Student: What is the starting design, and how does it sit on its target?

The target is a PTS EIIA type-2 domain-containing protein from Bacillota, possibly just one domain of it: MNDTLICDELCELDLDVRSTDEFFEVMSKKAKDLGYVTEQFLSAIKKREQDYPTALPVKPYPVAIPHSDPINIVKQFIAPVRLKNAISWCEMANNDSILSVQIVFLLGFKREEGHVEILQLLLQNFQNEDTMESLLKAATKEEFLEIVKQMEGL

The starting design is a 92-residue minibinder: MKLSEINVKVKNKNGKERVVILEDLLLIIFNAFGADVKENIKKIQEVLDKNPDAAEKLAELIKRKLEEIEKAGDKFDKKEFMKKLKEDVAKL

The predicted pose of the binder on its target:
């Protein structure tokens, strides 16, 4: 059982960034300082996202699920982040499509197969529009985290 | 038949069955393993367009592949998995 993949100390409410590059710079530094990733994680996640974009056109709004290969992960995590303002993010499977993303789940898994299981669980929960609306409307970080921790199977 | 219309029953980590859309499963598999999602989904849809009877076989194939991923643990080989998946889809 995977009690604590949701990482409280990597959760950000209303993170003020203007681009995916800035998002990765801020979050990679935080994750490294807290011991979750290696120094090489920043360059890896930027390249991975460039090569394989992760924004999903789910309802009621798009969500991004950036993740990198396991080599740079020290401790597993799911970092739920709400951005202060939505930013442009390339759509998964459609590099010509740009989505306006405000909710991001930064993922760090030590094993290749772990990506698929958690991505599947996230996609299932993203289908619950009430849950997704609540994430956007959460007034505090604690409320935001509580909503994420109650997502089924996480 | 469209990939977005095919349902697959999968079990979560608690053993509870869930119904998920096959296209979503393929999307996460191809993205997670660094494959061109758009190209691969299009090729699989073309297989179904030519052989609509393959829909049930494809759903069962992907279900088995997810079980293999879960069972492999530390022994998982991403390159061999993607190679076998492409071979198995081509046989539909």
């Amino acid at each position: 059982m995977n009690d604590t993949l949701i990482c409280d100390e990597l959760c950000e409410l209303d993170l003020d960034v203007r681009s995916t590059d800035e998002f990765f710079e801020v979050m990679s530094k935080k994750a490294k300082d807290l011991g979750y990733v290696t120094e090489q994680f920043l360059s890896a996640i930027k390249k991975r996202e460039q090569d394989y974009p992760t924004a999903l056109p789910v309802k009621p709004y798009p969500v991004a699920i950036p993740h990198s290969d396991p080599i740079n992960i020290v401790k597993q995590f799911i970092a739920p982040v709400r951005l202060k303002n939505a930013i442009s993010w390339c759509e998964m499977a459609n590099n010509d499509s740009i989505l306006s993303v405000q909710i991001v789940f930064l993922l760090g898994f030590k094993r290749e197969e772990g990506h698929v299981e958690i991505l599947q669980l996230l996609l299932q929960n993203f289908q619950n529009e009430d849950t997704m609306e609540s994430l956007l409307k959460a007034a505090t970080k604690e409320e935001f985290l509580e909503i994420v921790k109650q997502m089924e199977g996480l | 038949m469209k990939l977005s219309e095919i349902n697959v029953k999968v079990k979560n980590k608690n053993g509870k069955e869930r119904v998920v859309i096959l296209e979503d499963l393929l999307l996460i598999i191809f993205n997670a393993f660094g494959a061109d999602v758009k190209e691969n989904i299009k090729k699989i849809q073309e297989v179904l367009d030519k052989n609509p009877d393959a829909a049930e076989k494809l759903a069962e194939l992907i279900k088995r592949k997810l079980e293999e991923i879960e069972k492999a643990g530390d022994k998982f080989d991403k390159k061999e998995f993607m190679k076998k998946l492409k071979e198995d889809v081509a046989k539909l």

Tutor: Its position on the target is uncertain. Every structure and outcome we discuss is computed, not measured. Each candidate is compared with the template, meaning the best design so far, and all replacements are in the binder.

Student: What happens with V10F in the first strand, together with K38G in the second helix?

Tutor: The pair is predicted to impair binding. It adds an aromatic ring and removes a charged side chain, but neither design docks reliably, so contacts cannot tell us which matters.

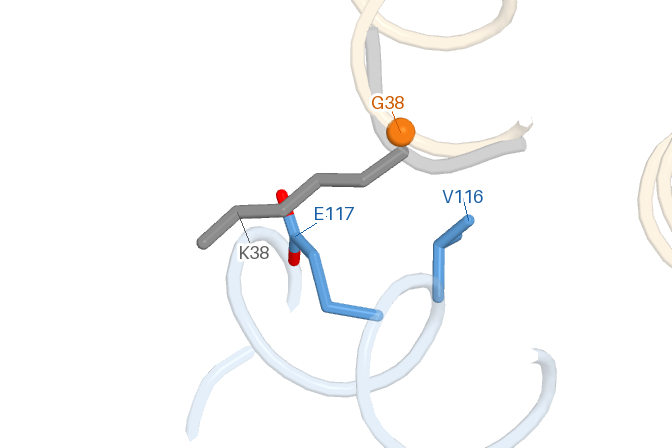
K38G near target V116 and E117, with the old binder overlaid on the new pose; old side chains are gray, new ones orange and target residues blue. The close-ups each come from a single predicted structure, whose polar contacts are dashed; some don't hold up in repeat predictions, and the text doesn't count them.

Student: And R18Y, in the second strand?

Tutor: That is predicted to impair binding too. An aromatic ring takes the place of a positive charge, and the pose stays too uncertain to explain the result.

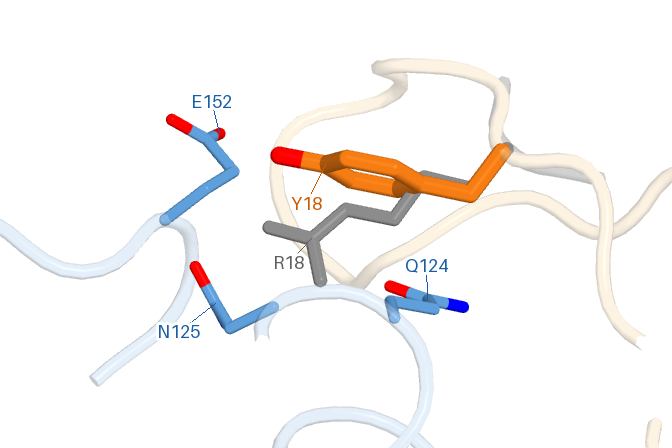
R18Y near target Q124, N125 and E152, with the old binder overlaid on the new pose.

Student: What about R18K with the loop replacement F76L?

Tutor: Together they are predicted to impair binding. They preserve charge and hydrophobic character, respectively, but without a dependable pose I cannot separate their effects.

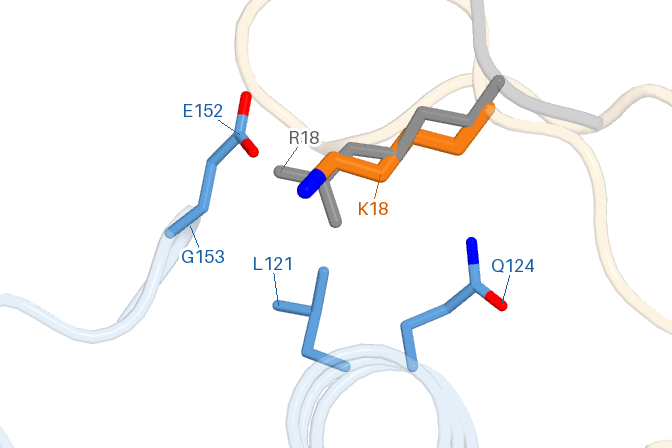
R18K with target L121, Q124, E152 and G153.

Student: How does F33E fare in the first helix?

Tutor: The prediction is impaired binding. Trading a hydrophobic ring for an acid leaves the placement unresolved, so no particular contact accounts for it.

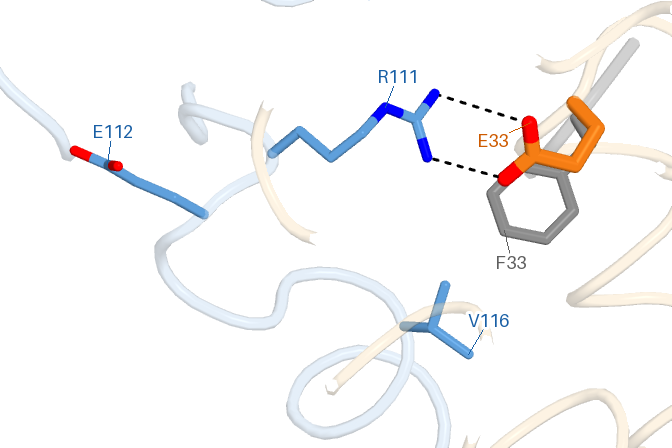
F33E with target R111, E112 and V116.

Student: And L27Q, in the same helix?

Tutor: L27Q is predicted to improve binding, and this candidate becomes the template. The binder now has a credible pose, with its Q27 against target M92 and A93. A polar amide may suit a partly exposed spot better than leucine, though there are no reliable earlier contacts to compare.

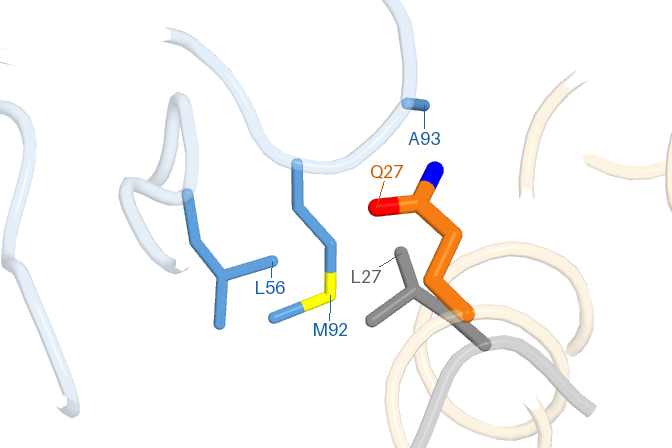
L27Q with target L56, M92 and A93.

Student: What does I28V do next door?

Tutor: Predicted binding is essentially unchanged, so the template stays. Binder I28 rests against target M92, L119, Q120 and L123. Valine, one carbon smaller, loses Q120 but keeps the hydrophobic partners, which may be what counts.

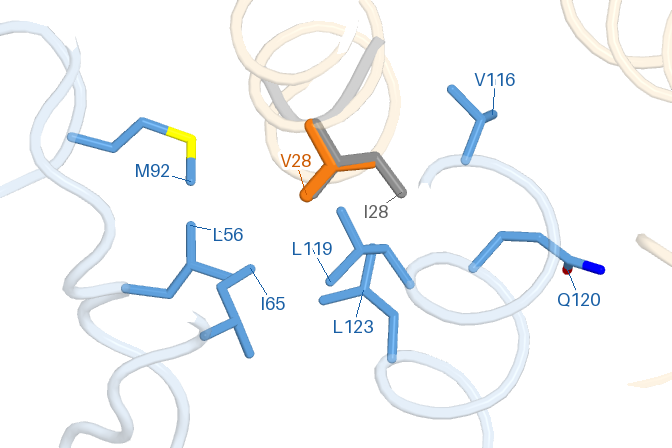
I28V with target L56, I65, M92, V116, L119, Q120 and L123.

Student: What about K13L, in the loop between the strands?

Tutor: It is predicted to impair binding severely. Binder K13 lies against target L121, and with leucine the whole pose becomes uncertain. Lysine may offer a useful combination, a long stem for packing and a charged tip for solvent, but that one contact hardly explains so large an effect.

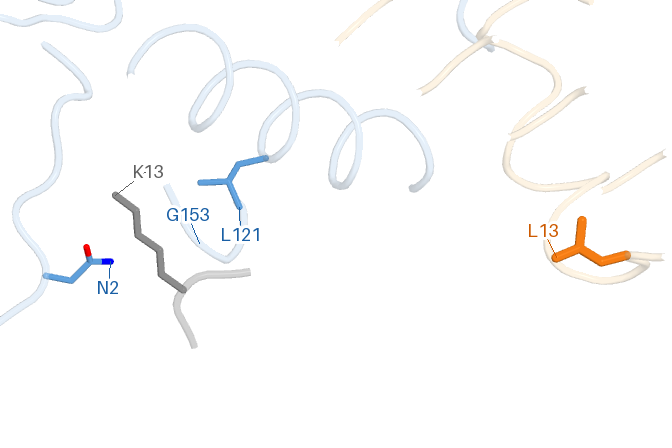
K13L near target N2, L121 and G153, with the variant overlaid on the earlier pose.

Student: And V10I, in the first strand?

Tutor: Binding is predicted to stay about the same, and we keep valine. Both branched side chains touch target Q124, so the extra carbon seems to add little.

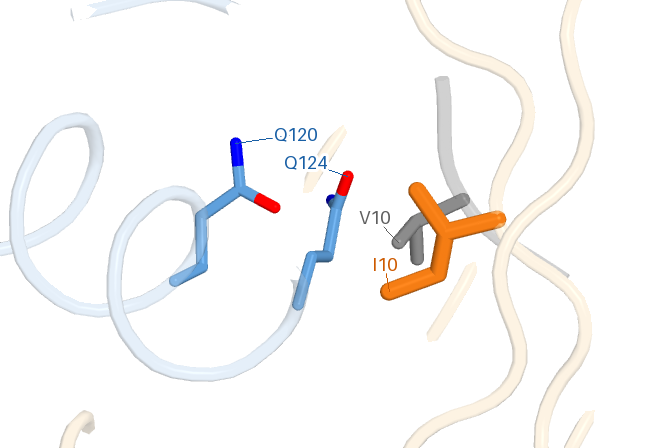
V10I with target Q120 and Q124.

Student: How about D24R, in the first helix?

Tutor: This is predicted to improve binding greatly, giving a new template. Binder D24 touches target L123, while arginine reaches P57 as well. Elsewhere, the backbone of binder V19 gains a hydrogen bond to target Q127, though binder Q27 loses target M92. Proline and leucine are nonpolar, so they plausibly prefer arginine's hydrocarbon stem to a short acid.

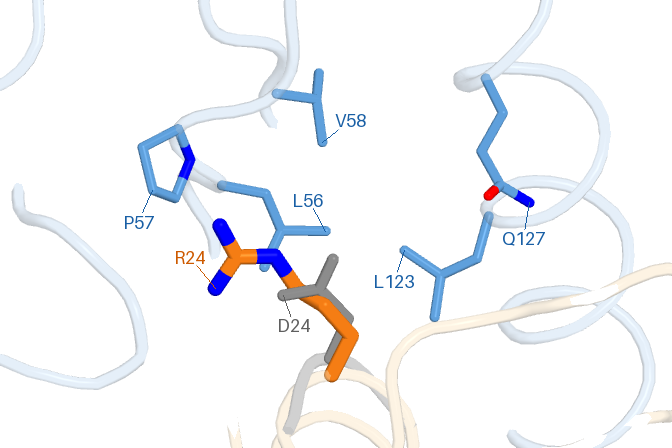
D24R with target L56, P57, V58, L123 and Q127.

Student: What comes of I69M in the third helix, with G73D in the following loop?

Tutor: The pair leaves predicted binding much as it is, and is not carried forward. Methionine meets target E113 and V116 just as isoleucine does. Binder G73 only grazes target R111 and E113, whereas D73 hydrogen-bonds to R111 through its backbone, and binder A72 gains contact with target E113. New contacts evidently need not bring a net gain.

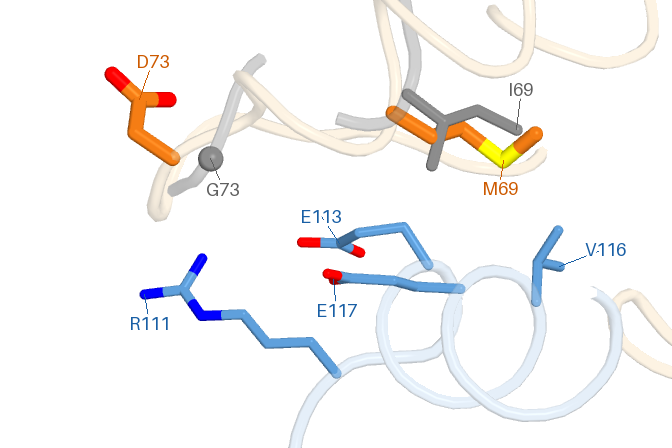
I69M and G73D with target R111, E113, V116 and E117.

Student: And D74S, in that loop?

Tutor: No real change in binding is predicted, so aspartate stays. Binder D74 only brushes target R111, and serine brushes R111 and E113. Binder I28 loses target L123 and binder F33 loses target E113, apparently at little cost. The acid seems dispensable in this template.

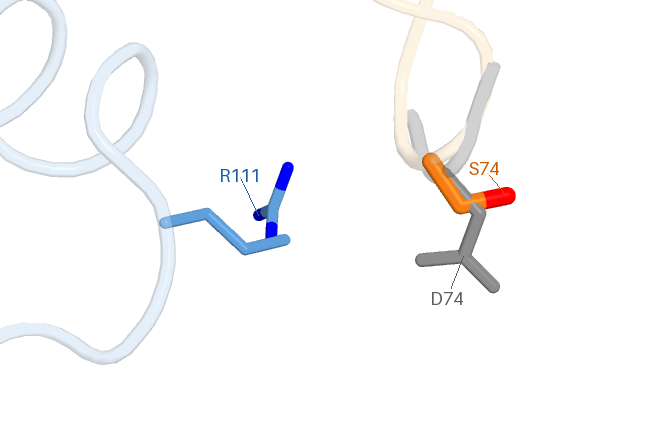
D74S with target R111.

Student: What does L25F do in the first helix?

Tutor: It is predicted to impair binding. Binder L25 skims target Q120 and L123, while phenylalanine presses against Q120. Binder R18 and I29 gain contacts with target Q120 and V116, respectively. However, binder R18 loses its salt bridge to target E152, and binder V10 and V20 lose target Q124 and L123. The bulky ring may push the strands out of place.

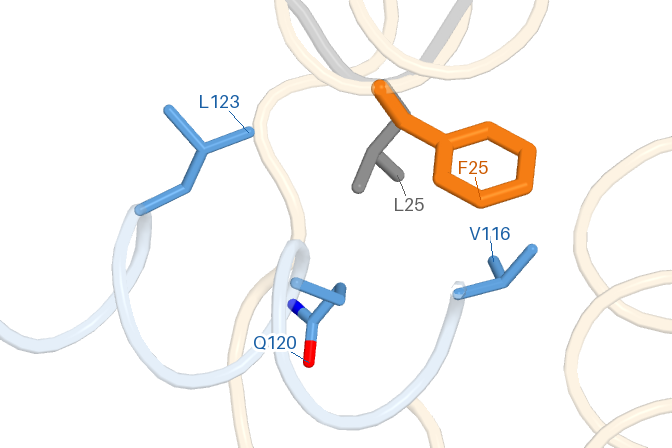
L25F with target V116, Q120 and L123.

Student: What about V19A in the second strand, together with R24L?

Tutor: They are predicted to improve binding, and both enter the template. Binder A19 keeps the hydrogen bond to target Q127, which uses its backbone. Binder L24 keeps target P57 and L123, suggesting that this patch needs nonpolar surface more than positive charge. Binder N12, Q27 and I28 gain target G153, M92 and L56, respectively, while binder V10 and I28 lose target Q124 and L123. Neither replacement can take the credit alone.

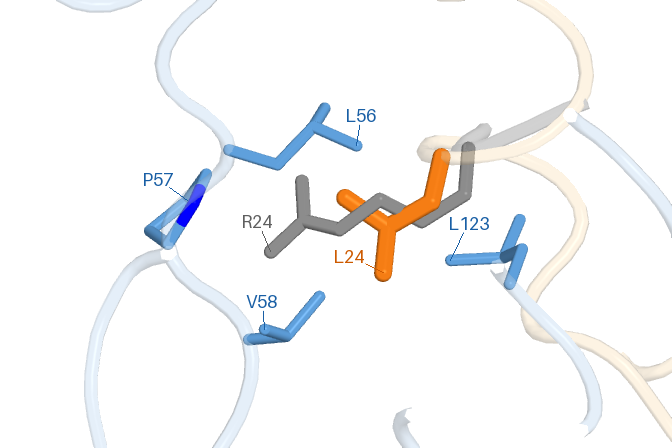
R24L with target L56, P57, V58 and L123.

Student: How does I28V fare on this template?

Tutor: Again, predicted binding hardly moves, and isoleucine remains. Both residues contact target L56, M92 and L119, with valine exchanging Q120 for L123. This hydrophobic patch seems to accept either.

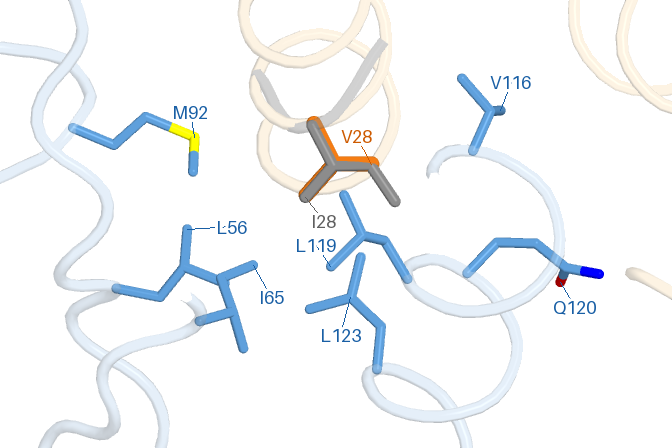
I28V with target L56, I65, M92, V116, L119, Q120 and L123.

Student: And N31D, further along the first helix?

Tutor: A large impairment of binding is predicted. Binder N31 hydrogen-bonds to target R48 and H67 and to the backbones of Y52 and P53, while touching M92. Aspartate keeps R48, H67 and M92, even forming a salt bridge with R48, but loses both bonds to the target backbone. Unlike asparagine, it has no side-chain hydrogen to donate to a carbonyl, which probably explains much of the loss. Binder A32 also loses its backbone bond to target R48, binder Q27 loses target M92, and binder I28 shifts from target L56 to L123.

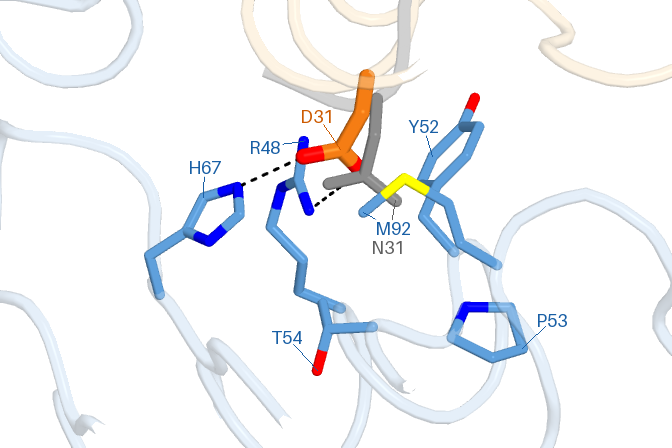
N31D with target R48, Y52, P53, T54, H67 and M92.

Student: What about N31Q?

Tutor: It too is predicted to impair binding sharply. Glutamine retains the bonds to target R48, H67 and the Y52 backbone, and adds packing against Y52, but misses the P53 backbone. Binder Q27 and I28 shift as they do with aspartate. An amide alone seems insufficient: one extra carbon probably spoils the geometry.

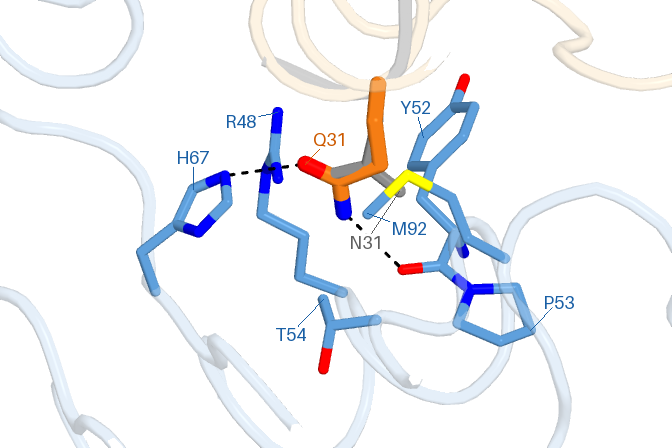
N31Q with target R48, Y52, P53, T54, H67 and M92.

Student: Which design is best overall?

Tutor: The one carrying V19A, D24L and L27Q. It is predicted to bind far better than the start, and has a well-defined modelled interface.

Its sequence is: MKLSEINVKVKNKNGKERAVILELLLQIIFNAFGADVKENIKKIQEVLDKNPDAAEKLAELIKRKLEEIEKAGDKFDKKEFMKKLKEDVAKL

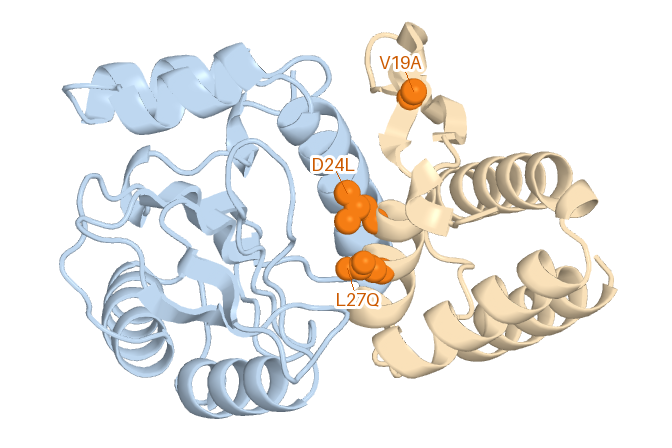
The final complex, with the target pale blue, the binder pale orange and side chains that differ from the start as orange spheres.

Student: So what does this target want from a binder?

Tutor: The predictions favor an interface built around the binder's first helix. Position 31 needs asparagine, whose short amide bonds to target R48, H67 and the Y52 and P53 backbones. Position 28 takes isoleucine or valine against target L56, M92 and L119. Position 27 prefers glutamine to leucine beside target M92 and A93, and position 24 suits a side chain with nonpolar reach, such as leucine, over target P57 and L123.

Around that core, the model places binder K13 against target L121, binder K16 and R18 in salt bridges with target E152, and the binder A19 backbone on target Q127. Binder F33 and I69 cover target E113 and V116, while binder D74 and K78 pair with target R111 and E112, though serine at 74 is tolerated in an earlier template.

The predictions argue against aspartate or glutamine at 31, leucine at 13, aspartate at 24 and phenylalanine at 25. Tyrosine at 18 and glutamate at 33 also look unfavorable, though that evidence comes from designs whose placement is uncertain.